The target is a polymerase nucleotidyl transferase domain-containing protein from Clostridiaceae.

Target sequence: MKLLNDLKLNKIDNLISLAVFGSYGTKYWREGNSDIDILVLIIKRYDIMDEINLEEIILPILKKFFNYENIHLTFLNMSDYDNRLAKQYLDSKNKLIIDEFKEIDFRLYVNKYLRENEWLIRKTREDSKLLEDINGSRL

Starting nanobody, numbered sequentially along the chain: EVQLVESGGGLVQPGGSLTLSCAASGFTVSTYAMAWYRQAPGKKRELVAVIETDGKPSYMDSVKGRFTISRDNAKNSVYLQMNSLRAEDTAVYYCAAFLKPGFTRSWGQGTLVTVSS

This is the structural model for those sequences.
């Protein structure tokens, strides 16, 4: 298993951090079958060109680092602190942090969002589980 | 099944015009960013133009003012109007959709554009 913190990456405009998520480094990951999923945290997204341009720079570097072709990037920006993937970013144990101050700010925004919306997030999980139980019992 | 089918390629003189079409099925074009890429012989596939979900276009510098990307939601199609064509525009042109999840492209089969005297 490769750790992103071992990657030597020069500062790149708009790039805050990289984080492994999904199955890589778990028992569910299958070399040759599975992708390596990377969250790419950026400062701002004005349009898709911000993502395309950054992908063209970092994807070849990541393919060489992991020695693996099937790498999938998912982009988040500082405004995405309420995105469902923001929690997966927080939980990632395999990150490369480039802009430390903005990365800290993003984590503070995500934690504040999760705390302020704890009852809604818990209620949504309970309703989804109830729907699964109802559907299962009708089989 | 997601499917992208390009058409409209052909042989054209320098300074000429062509319109490429991309017919999409299995998804709604207005819900994803859509793009045209091209690949000249021996070159890597490169972005030509992209249209965002809100209709905002972006172009590579070498085609700005000559090419126009557009979308027709009723026909579930994307177009590339190519004017003032040059020999360096010779390539296979590919339609792409940026489908979720992740930053992944779904590709069409390509259509050949040849700009030659």
């Amino acid at each position: 298993m490769k750790l992103l913190n071992d990657l030597k990456l020069n500062k790149i405009d708009n790039l805050i951090s990289l984080a492994v998520f999904g199955s890589y480094g778990t028992k569910y990951w299958r070399e040759g079958n599975s992708d390596i999923d990377i969250l790419v945290l950026i400062i701002k997204r004005y349009d898709i060109m911000d993502e395309i341009n950054l992908e063209e720079i970092i994807l070849p570097i990541l393919k060489k680092f992991f020695n693996y072709e099937n790498i999938h990037l998912t982009f988040l920006n500082m405004s995405d602190y309420d995105n469902r993937l923001a929690k997966q970013y927080l939980d990632s144990k395999n990150k490369l942090i480039i802009d430390e101050f903005k990365e800290i700010d993003f984590r503070l925004y995500v934690n504040k969002y999760l705390r302020e919306n704890e009852w809604l997030i818990r209620k949504t999980r309970e309703d989804s589980k109830l729907l699964e139980d109802i559907n299962g019992s009708r089989l | 099944e997601v499917q992208l089918v390009e058409s409209g390629g052909g042989l054209v003189q320098p300074g000429g015009s062509l319109t490429l079409s991309c017919a999409a099925s299995g998804f709604t074009v207005s819900t994803y960013a859509m793009a045209w890429y091209r690949q000249a012989p021996g070159k890597k596939r490169e972005l030509v133009a992209v249209i965002e979900t809100d209709g905002k276009p972006s172009y590579m510098d070498s085609v700005k003012g000559r090419f126009t990307i557009s979308r027709d939601n009723a026909k579930n199609s994307v177009y590339l109007q190519m004017n003032s064509l040059r020999a360096e525009d010779t390539a296979v042109y590919y339609c792409a959709a940026f489908l979720k999840p992740g930053f992944t492209r779904s590709w069409g089969q390509g259509t050949l554009v040849t700009v030659s005297s």

Every structure and binding effect described here was computed, not measured.

## Round 1: Phe98 to Ile

Editing phenylalanine 98 to isoleucine in the binder's CDR3 was predicted to be strongly unfavorable for binding. Phe98 had rested against target Ile48 and Ile52, and the variant could not be placed reliably. A shorter, branched side chain probably could not replace the ring. The starting design remained the parent, the best so far and the basis for the next edit.

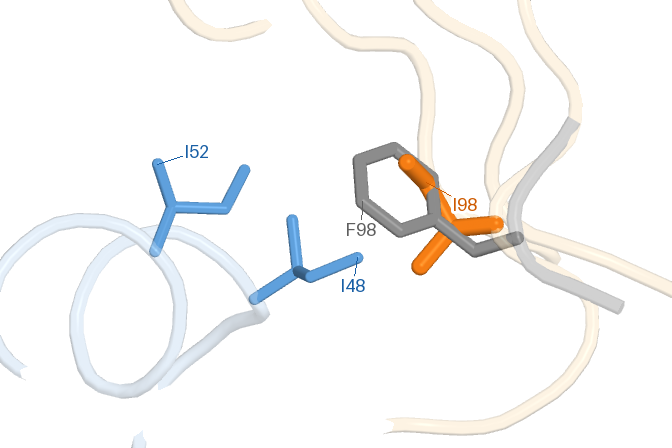
Phe98 to Ile on the parent's pose, near target Ile48 and Ile52, with the old side chain gray, the new orange and target residues blue. Here and below, any dashes link polar atoms that lie close in one sampled model; a bond that most other predictions lack is treated as absent in the text.

## Round 2: Phe98 to Leu

Against the parent, phenylalanine 98 to leucine gave worse predicted binding and was dropped. Leucine reached target Ile52 but not Ile48, and the binder shifted. Binder Tyr37 and Val50 gained contacts with target Glu56 and Ile52, but CDR2 lost its salt bridges to target Arg45 and Asp47. Hydrophobicity alone was apparently insufficient here.

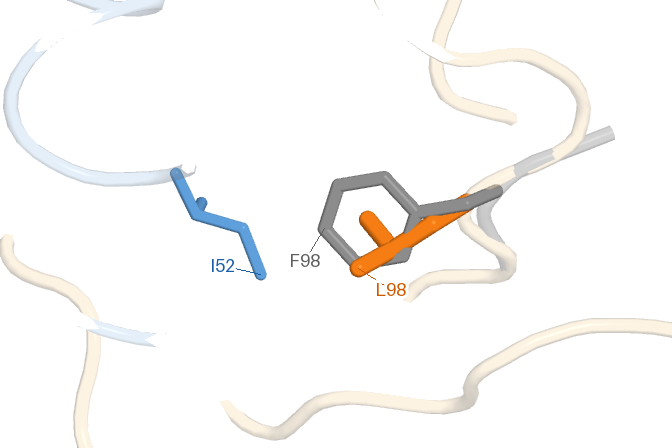
Phe98 to Leu beside target Ile52, with the parent laid onto the new pose.

## Round 3: Gly102 to Phe

With glycine 102 to phenylalanine in CDR3, predicted binding strength seemed level with the parent's. Glycine had grazed target Leu73 and Thr74, and the ring added only glancing contact with target Phe21 and Asp37. Binder Thr104 settled against target His72 without evident benefit, and glycine stayed.

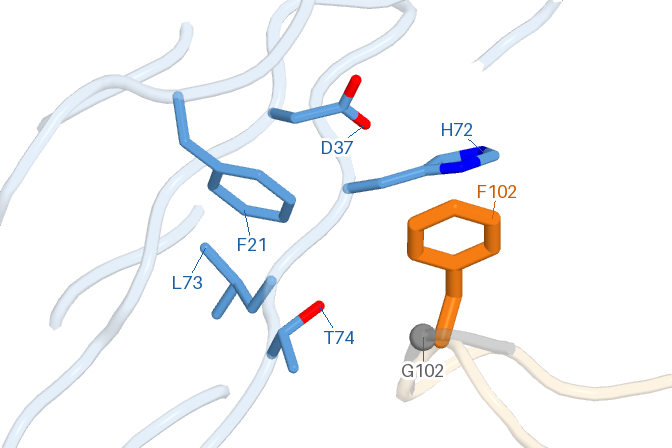
Gly102 to Phe among target Phe21, Asp37, His72, Leu73 and Thr74.

## Round 4: Phe103 to His

Phenylalanine 103 to histidine in CDR3 was computed to be highly unfavorable and was discarded. Phe103 had nestled among target Ile48, Glu51, Ile52, Glu55 and Phe75, its backbone hydrogen-bonded to that of target Leu73. No dependable pose emerged with histidine, whose smaller, polar ring probably suited this largely oily patch poorly.

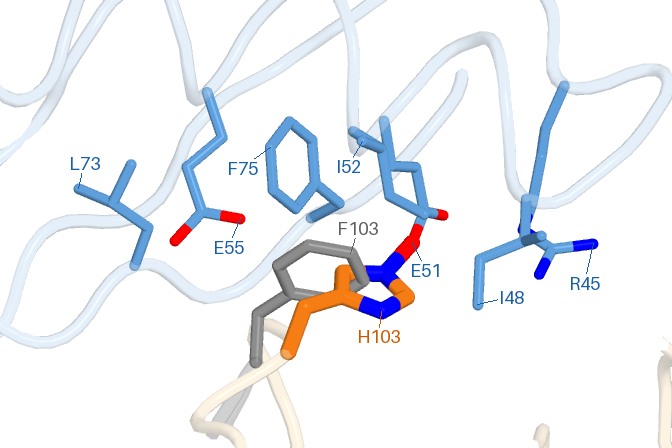
Phe103 to His with target residues including Ile48, Ile52 and Phe75.

## Round 5: Phe103 to Tyr

Compared with the parent, phenylalanine 103 to tyrosine was predicted to bind far worse, so phenylalanine stayed. The binder's placement became uncertain although only a hydroxyl was added. That group may have lacked room or a hydrogen-bond partner near target Ile48, Ile52 and Phe75.

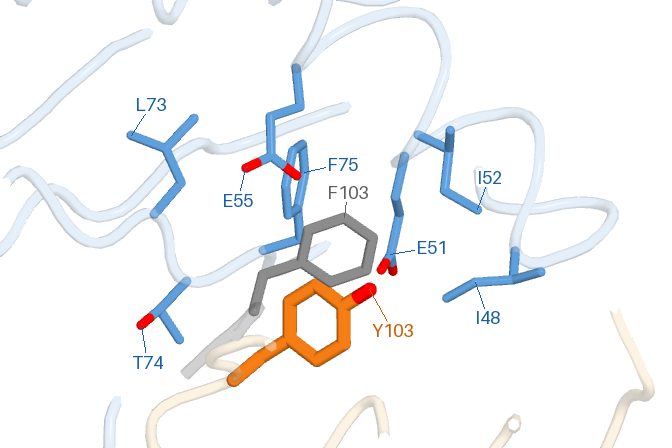
Phe103 to Tyr near target Ile48, Ile52, Leu73 and Phe75.

## Round 6: Glu52 to Tyr

Modelled binding strength for glutamate 52 to tyrosine in CDR2 seemed far lower than the parent's. Binder Glu52 had formed a salt bridge with target Arg45, lain against Asp47 and Ile48, and hydrogen-bonded to the Ile48 backbone. Bulky, uncharged tyrosine presumably could not reproduce this arrangement. The variant had no trustworthy pose and was dropped.

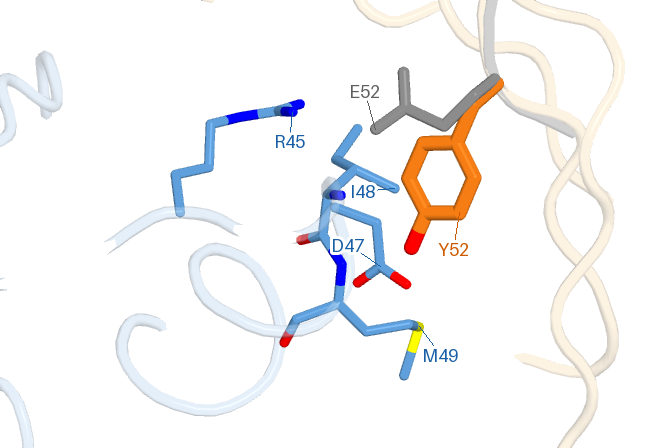
Glu52 to Tyr on the parent's pose, with target Arg45, Asp47, Ile48 and Met49.

## Round 7: Ala33 to Phe

Alanine 33 to phenylalanine in CDR1 was unfavorable for predicted binding and was not kept. Both side chains touched target Ile48, but the binder shifted, perhaps to accommodate the ring. The gains seen in round 2 reappeared, while binder Glu52 lost its hydrogen bond, Lys56 its salt bridge to target Asp47, and Phe98 its contact with target Ile48.

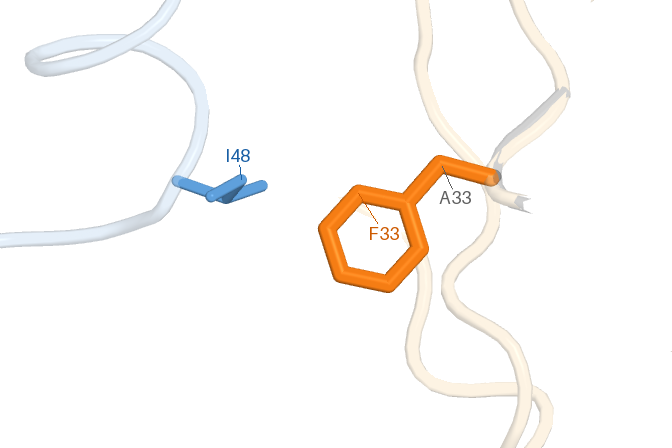
Ala33 to Phe beside target Ile48, with the parent laid onto the new pose.

## Round 8: Gly102 to Arg

Relative to the parent, glycine 102 to arginine gave better predicted binding. Where glycine had hardly reached the target, arginine formed salt bridges with its Asp35 and Asp37, and both leaned on and hydrogen-bonded to its His72. Binder Thr104 also met His72, but that had not helped in round 3, so arginine's own contacts were the likelier cause. This variant became the parent.

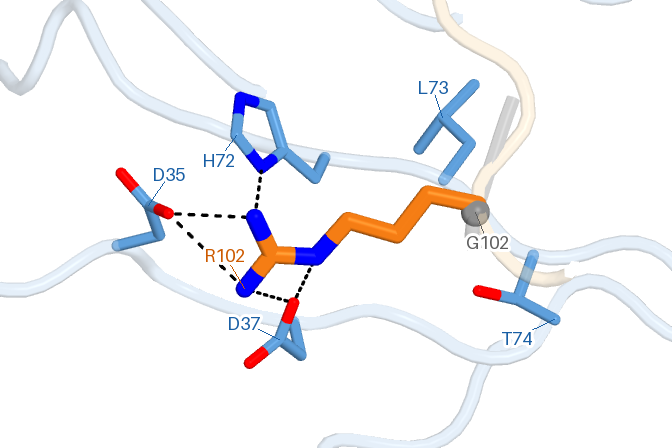
Gly102 to Arg near target Asp35, Asp37 and His72.

## Round 9: Arg102 to Tyr

With arginine 102 to tyrosine, computed binding strength seemed lower than the parent's. Tyrosine lay against target Phe21 and Thr74 but gave up the aspartates and His72. Aromatic packing apparently did not repay the lost charge pairing, and arginine stayed.

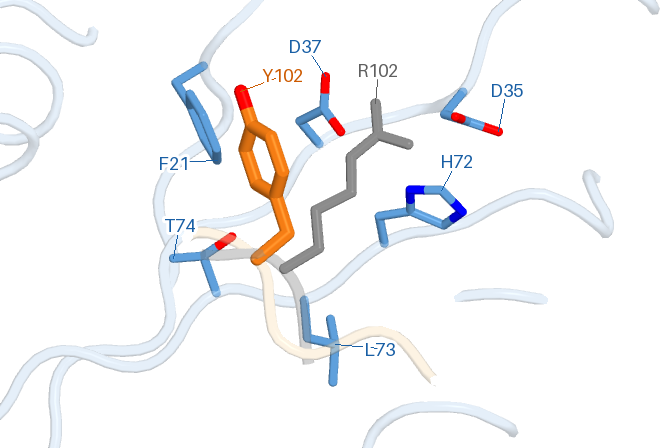
Arg102 to Tyr near target Phe21, Asp35, Asp37, His72 and Thr74.

## Round 10: Lys56 to His

Lysine 56 to histidine in CDR2 was predicted to be neutral for binding. A salt bridge with target Asp47 dwindled to a faint touch, suggesting that this ion pair contributed little. The parent kept lysine.

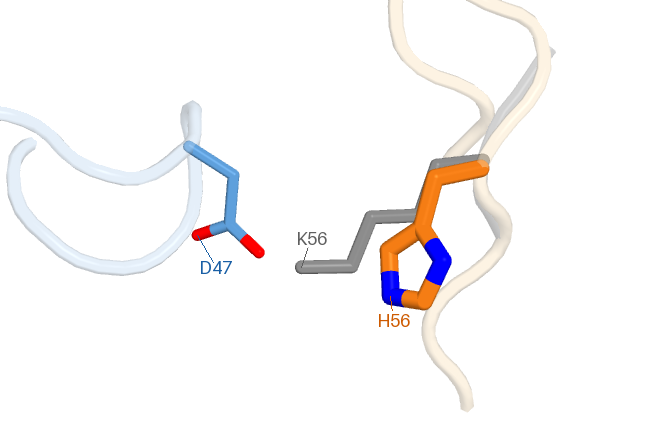
Lys56 to His beside target Asp47.

## Round 11: Glu52 to Tyr

Against the parent that now carried Arg102, glutamate 52 to tyrosine again gave far worse predicted binding and was rejected. Without glutamate's hold on target Arg45 and the Ile48 backbone, no reliable pose was found. The added CDR3 contacts evidently could not compensate.

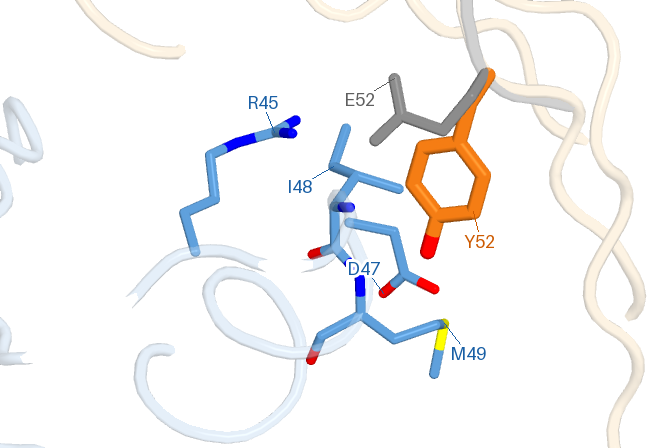
Glu52 to Tyr on the Arg102 parent's pose, near target Arg45, Asp47 and Ile48.

## Round 12: Glu52 to Gly

Predicted binding strength for glutamate 52 to glycine seemed far below the parent's, so glutamate stayed. Removing the side chain that engaged target Arg45, Asp47 and Ile48 also left the pose unresolved. Since tiny and bulky replacements both failed, the missing carboxylate was a likelier explanation than crowding.

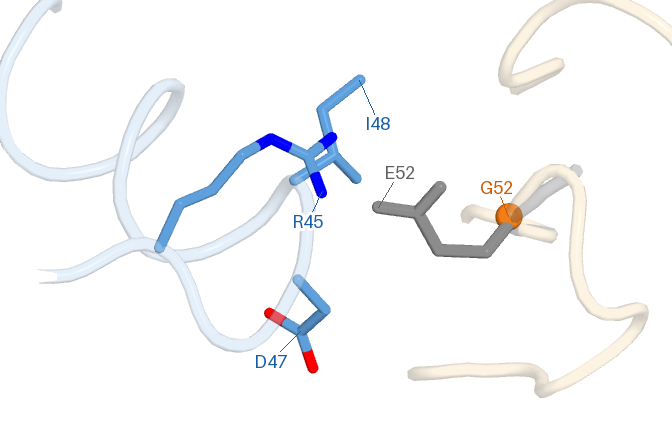
Glu52 to Gly on the parent's pose, with target Arg45, Asp47 and Ile48.

## Round 13: Lys100 to Arg

Lysine 100 to arginine in CDR3 was favorable for predicted binding and was carried forward. Lysine had made no lasting contact, whereas arginine formed a salt bridge with target Glu51, perhaps through its longer reach. This apparently outweighed both its closeness to the target's positive Arg45 and the loss of binder Arg102's hydrogen bond to target His72.

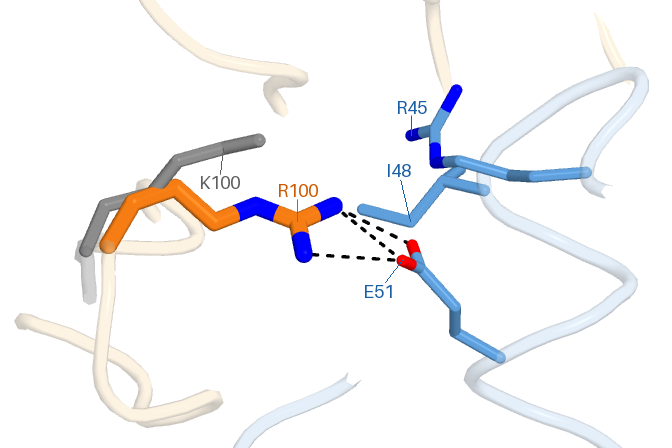
Lys100 to Arg near target Arg45, Ile48 and Glu51.

## Round 14: Leu99 to Asn

Set beside the parent, leucine 99 to asparagine in CDR3 was predicted to bind better, and became the new parent. Neither side chain steadily touched the target, so direct contacts did not explain the gain. Elsewhere, binder Met60 met target Met49 and binder Arg102 regained its hydrogen bond, possibly through an indirect effect on loop shape.

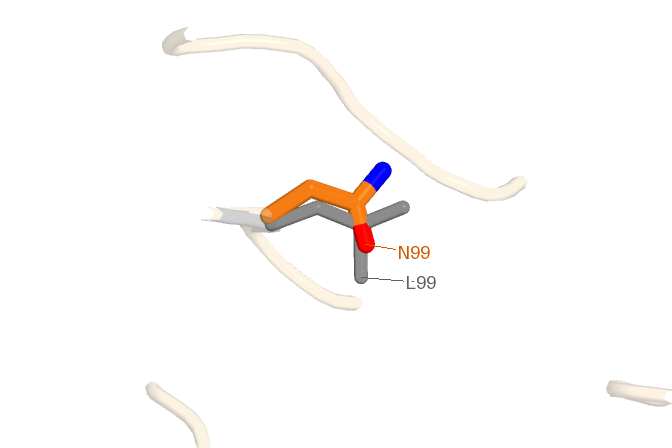
Leu99 to Asn, with no target residue close enough to draw.

## Round 15: Arg102 to Glu

With arginine 102 to glutamate, modelled binding strength seemed much lower than the parent's, and arginine was retained. Glutamate found target Arg84 and made a backbone hydrogen bond to His72, but lost the bridges to Asp35 and Asp37, which probably repelled it. Although binder Pro101 gained a backbone bond to target Phe75, binder Phe103 lost its bond to target Leu73, and binder Glu52 its salt bridge.

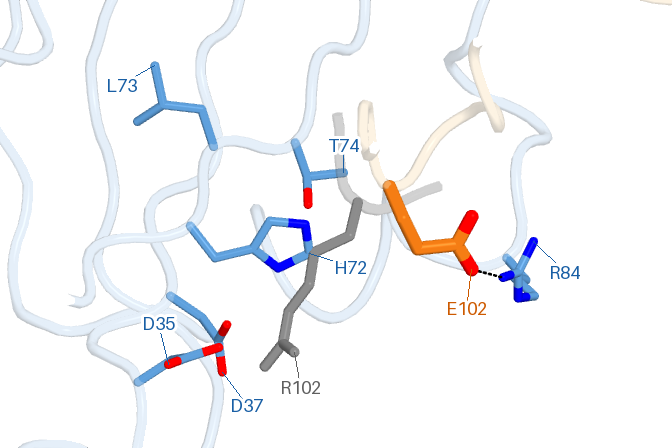
Arg102 to Glu near target Asp35, Asp37, His72 and Arg84.

## Round 16: Val29 to Phe

Valine 29 to phenylalanine in CDR1 was computed to be neutral for binding. Neither residue made a persistent target contact, so the extra bulk probably had nothing to act on. The parent was unchanged.

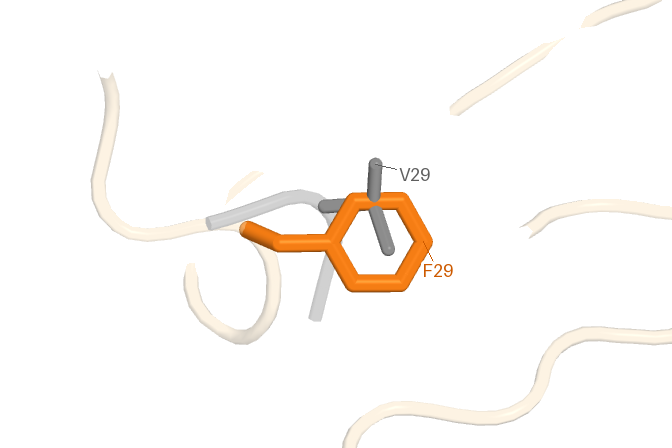
Val29 to Phe, with no target residue near enough to show.

## Round 17: Phe103 to Asn

Against the parent, phenylalanine 103 to asparagine gave far worse predicted binding and was discarded. A small polar amide replaced the ring that had met target Ile48, Ile52 and Phe75, and the binder had no convincing placement. As with histidine and tyrosine, the site seemed to need a nonpolar ring.

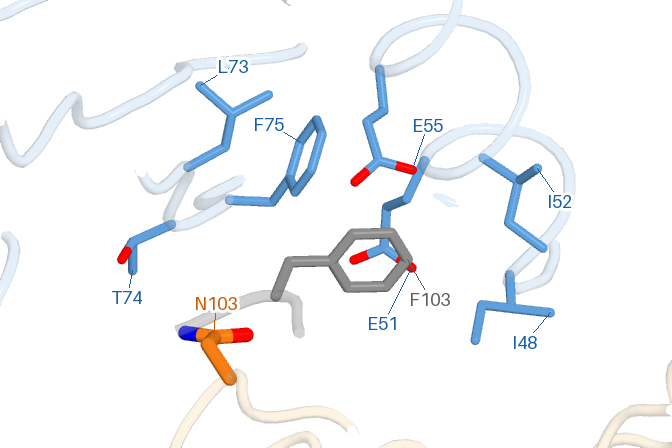
Phe103 to Asn on the parent's pose, near target Ile48, Ile52 and Phe75.

## Round 18: Arg100 to Leu

Expected binding strength for arginine 100 to leucine seemed lower than the parent's, so arginine stayed. Leucine touched target Ile48 but surrendered the salt bridge to Glu51, probably the more valuable contact. Binder Pro101 traded packing against target Leu85 for a backbone bond to Phe75, and binder Met60 left target Met49.

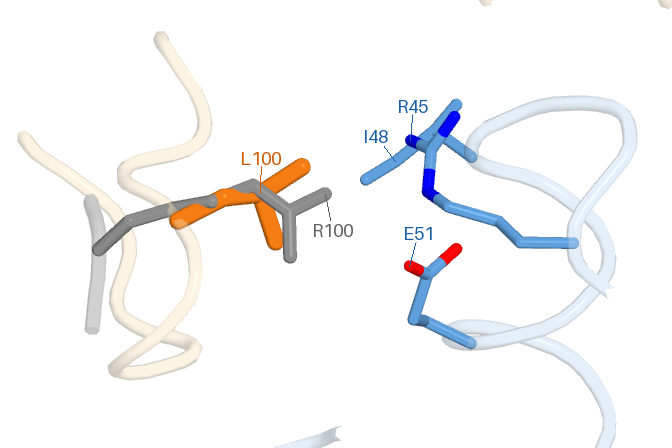
Arg100 to Leu near target Arg45, Ile48 and Glu51.

## What the predictions favored

The best design combined glycine 102 to arginine, lysine 100 to arginine and leucine 99 to asparagine. It was predicted to bind far better than the start, with a confidently modelled interface.

Final sequence: EVQLVESGGGLVQPGGSLTLSCAASGFTVSTYAMAWYRQAPGKKRELVAVIETDGKPSYMDSVKGRFTISRDNAKNSVYLQMNSLRAEDTAVYYCAAFNRPRFTRSWGQGTLVTVSS

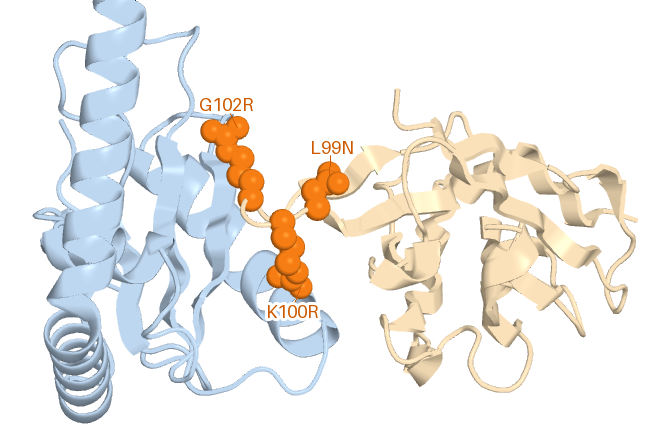
The final complex, with the target pale blue, the binder pale orange, and binder Asn99, Arg100 and Arg102 as orange spheres.

The predictions favored a close nonpolar fit over the target's helical Ile48, Met49 and Ile52, made by binder Phe98 and Phe103 alongside Leu47, Val50 and a small Ala33. Around that core, they favored complementary charges: binder Glu52 for target Arg45 and the Ile48 backbone, binder Arg100 for target Glu51, and binder Arg102 for target Asp35 and Asp37. Asparagine was preferred to leucine at binder position 99 without any steady contact, while positions 29 and 56 each tolerated the one edit tried.

The binder edits to avoid, by these predictions, were aliphatic replacements at 98, polar groups at 103, bulk at 33, loss of the carboxylate at 52, and trading arginine for packing at 100 or 102. Reversing the charge at 102 was especially costly.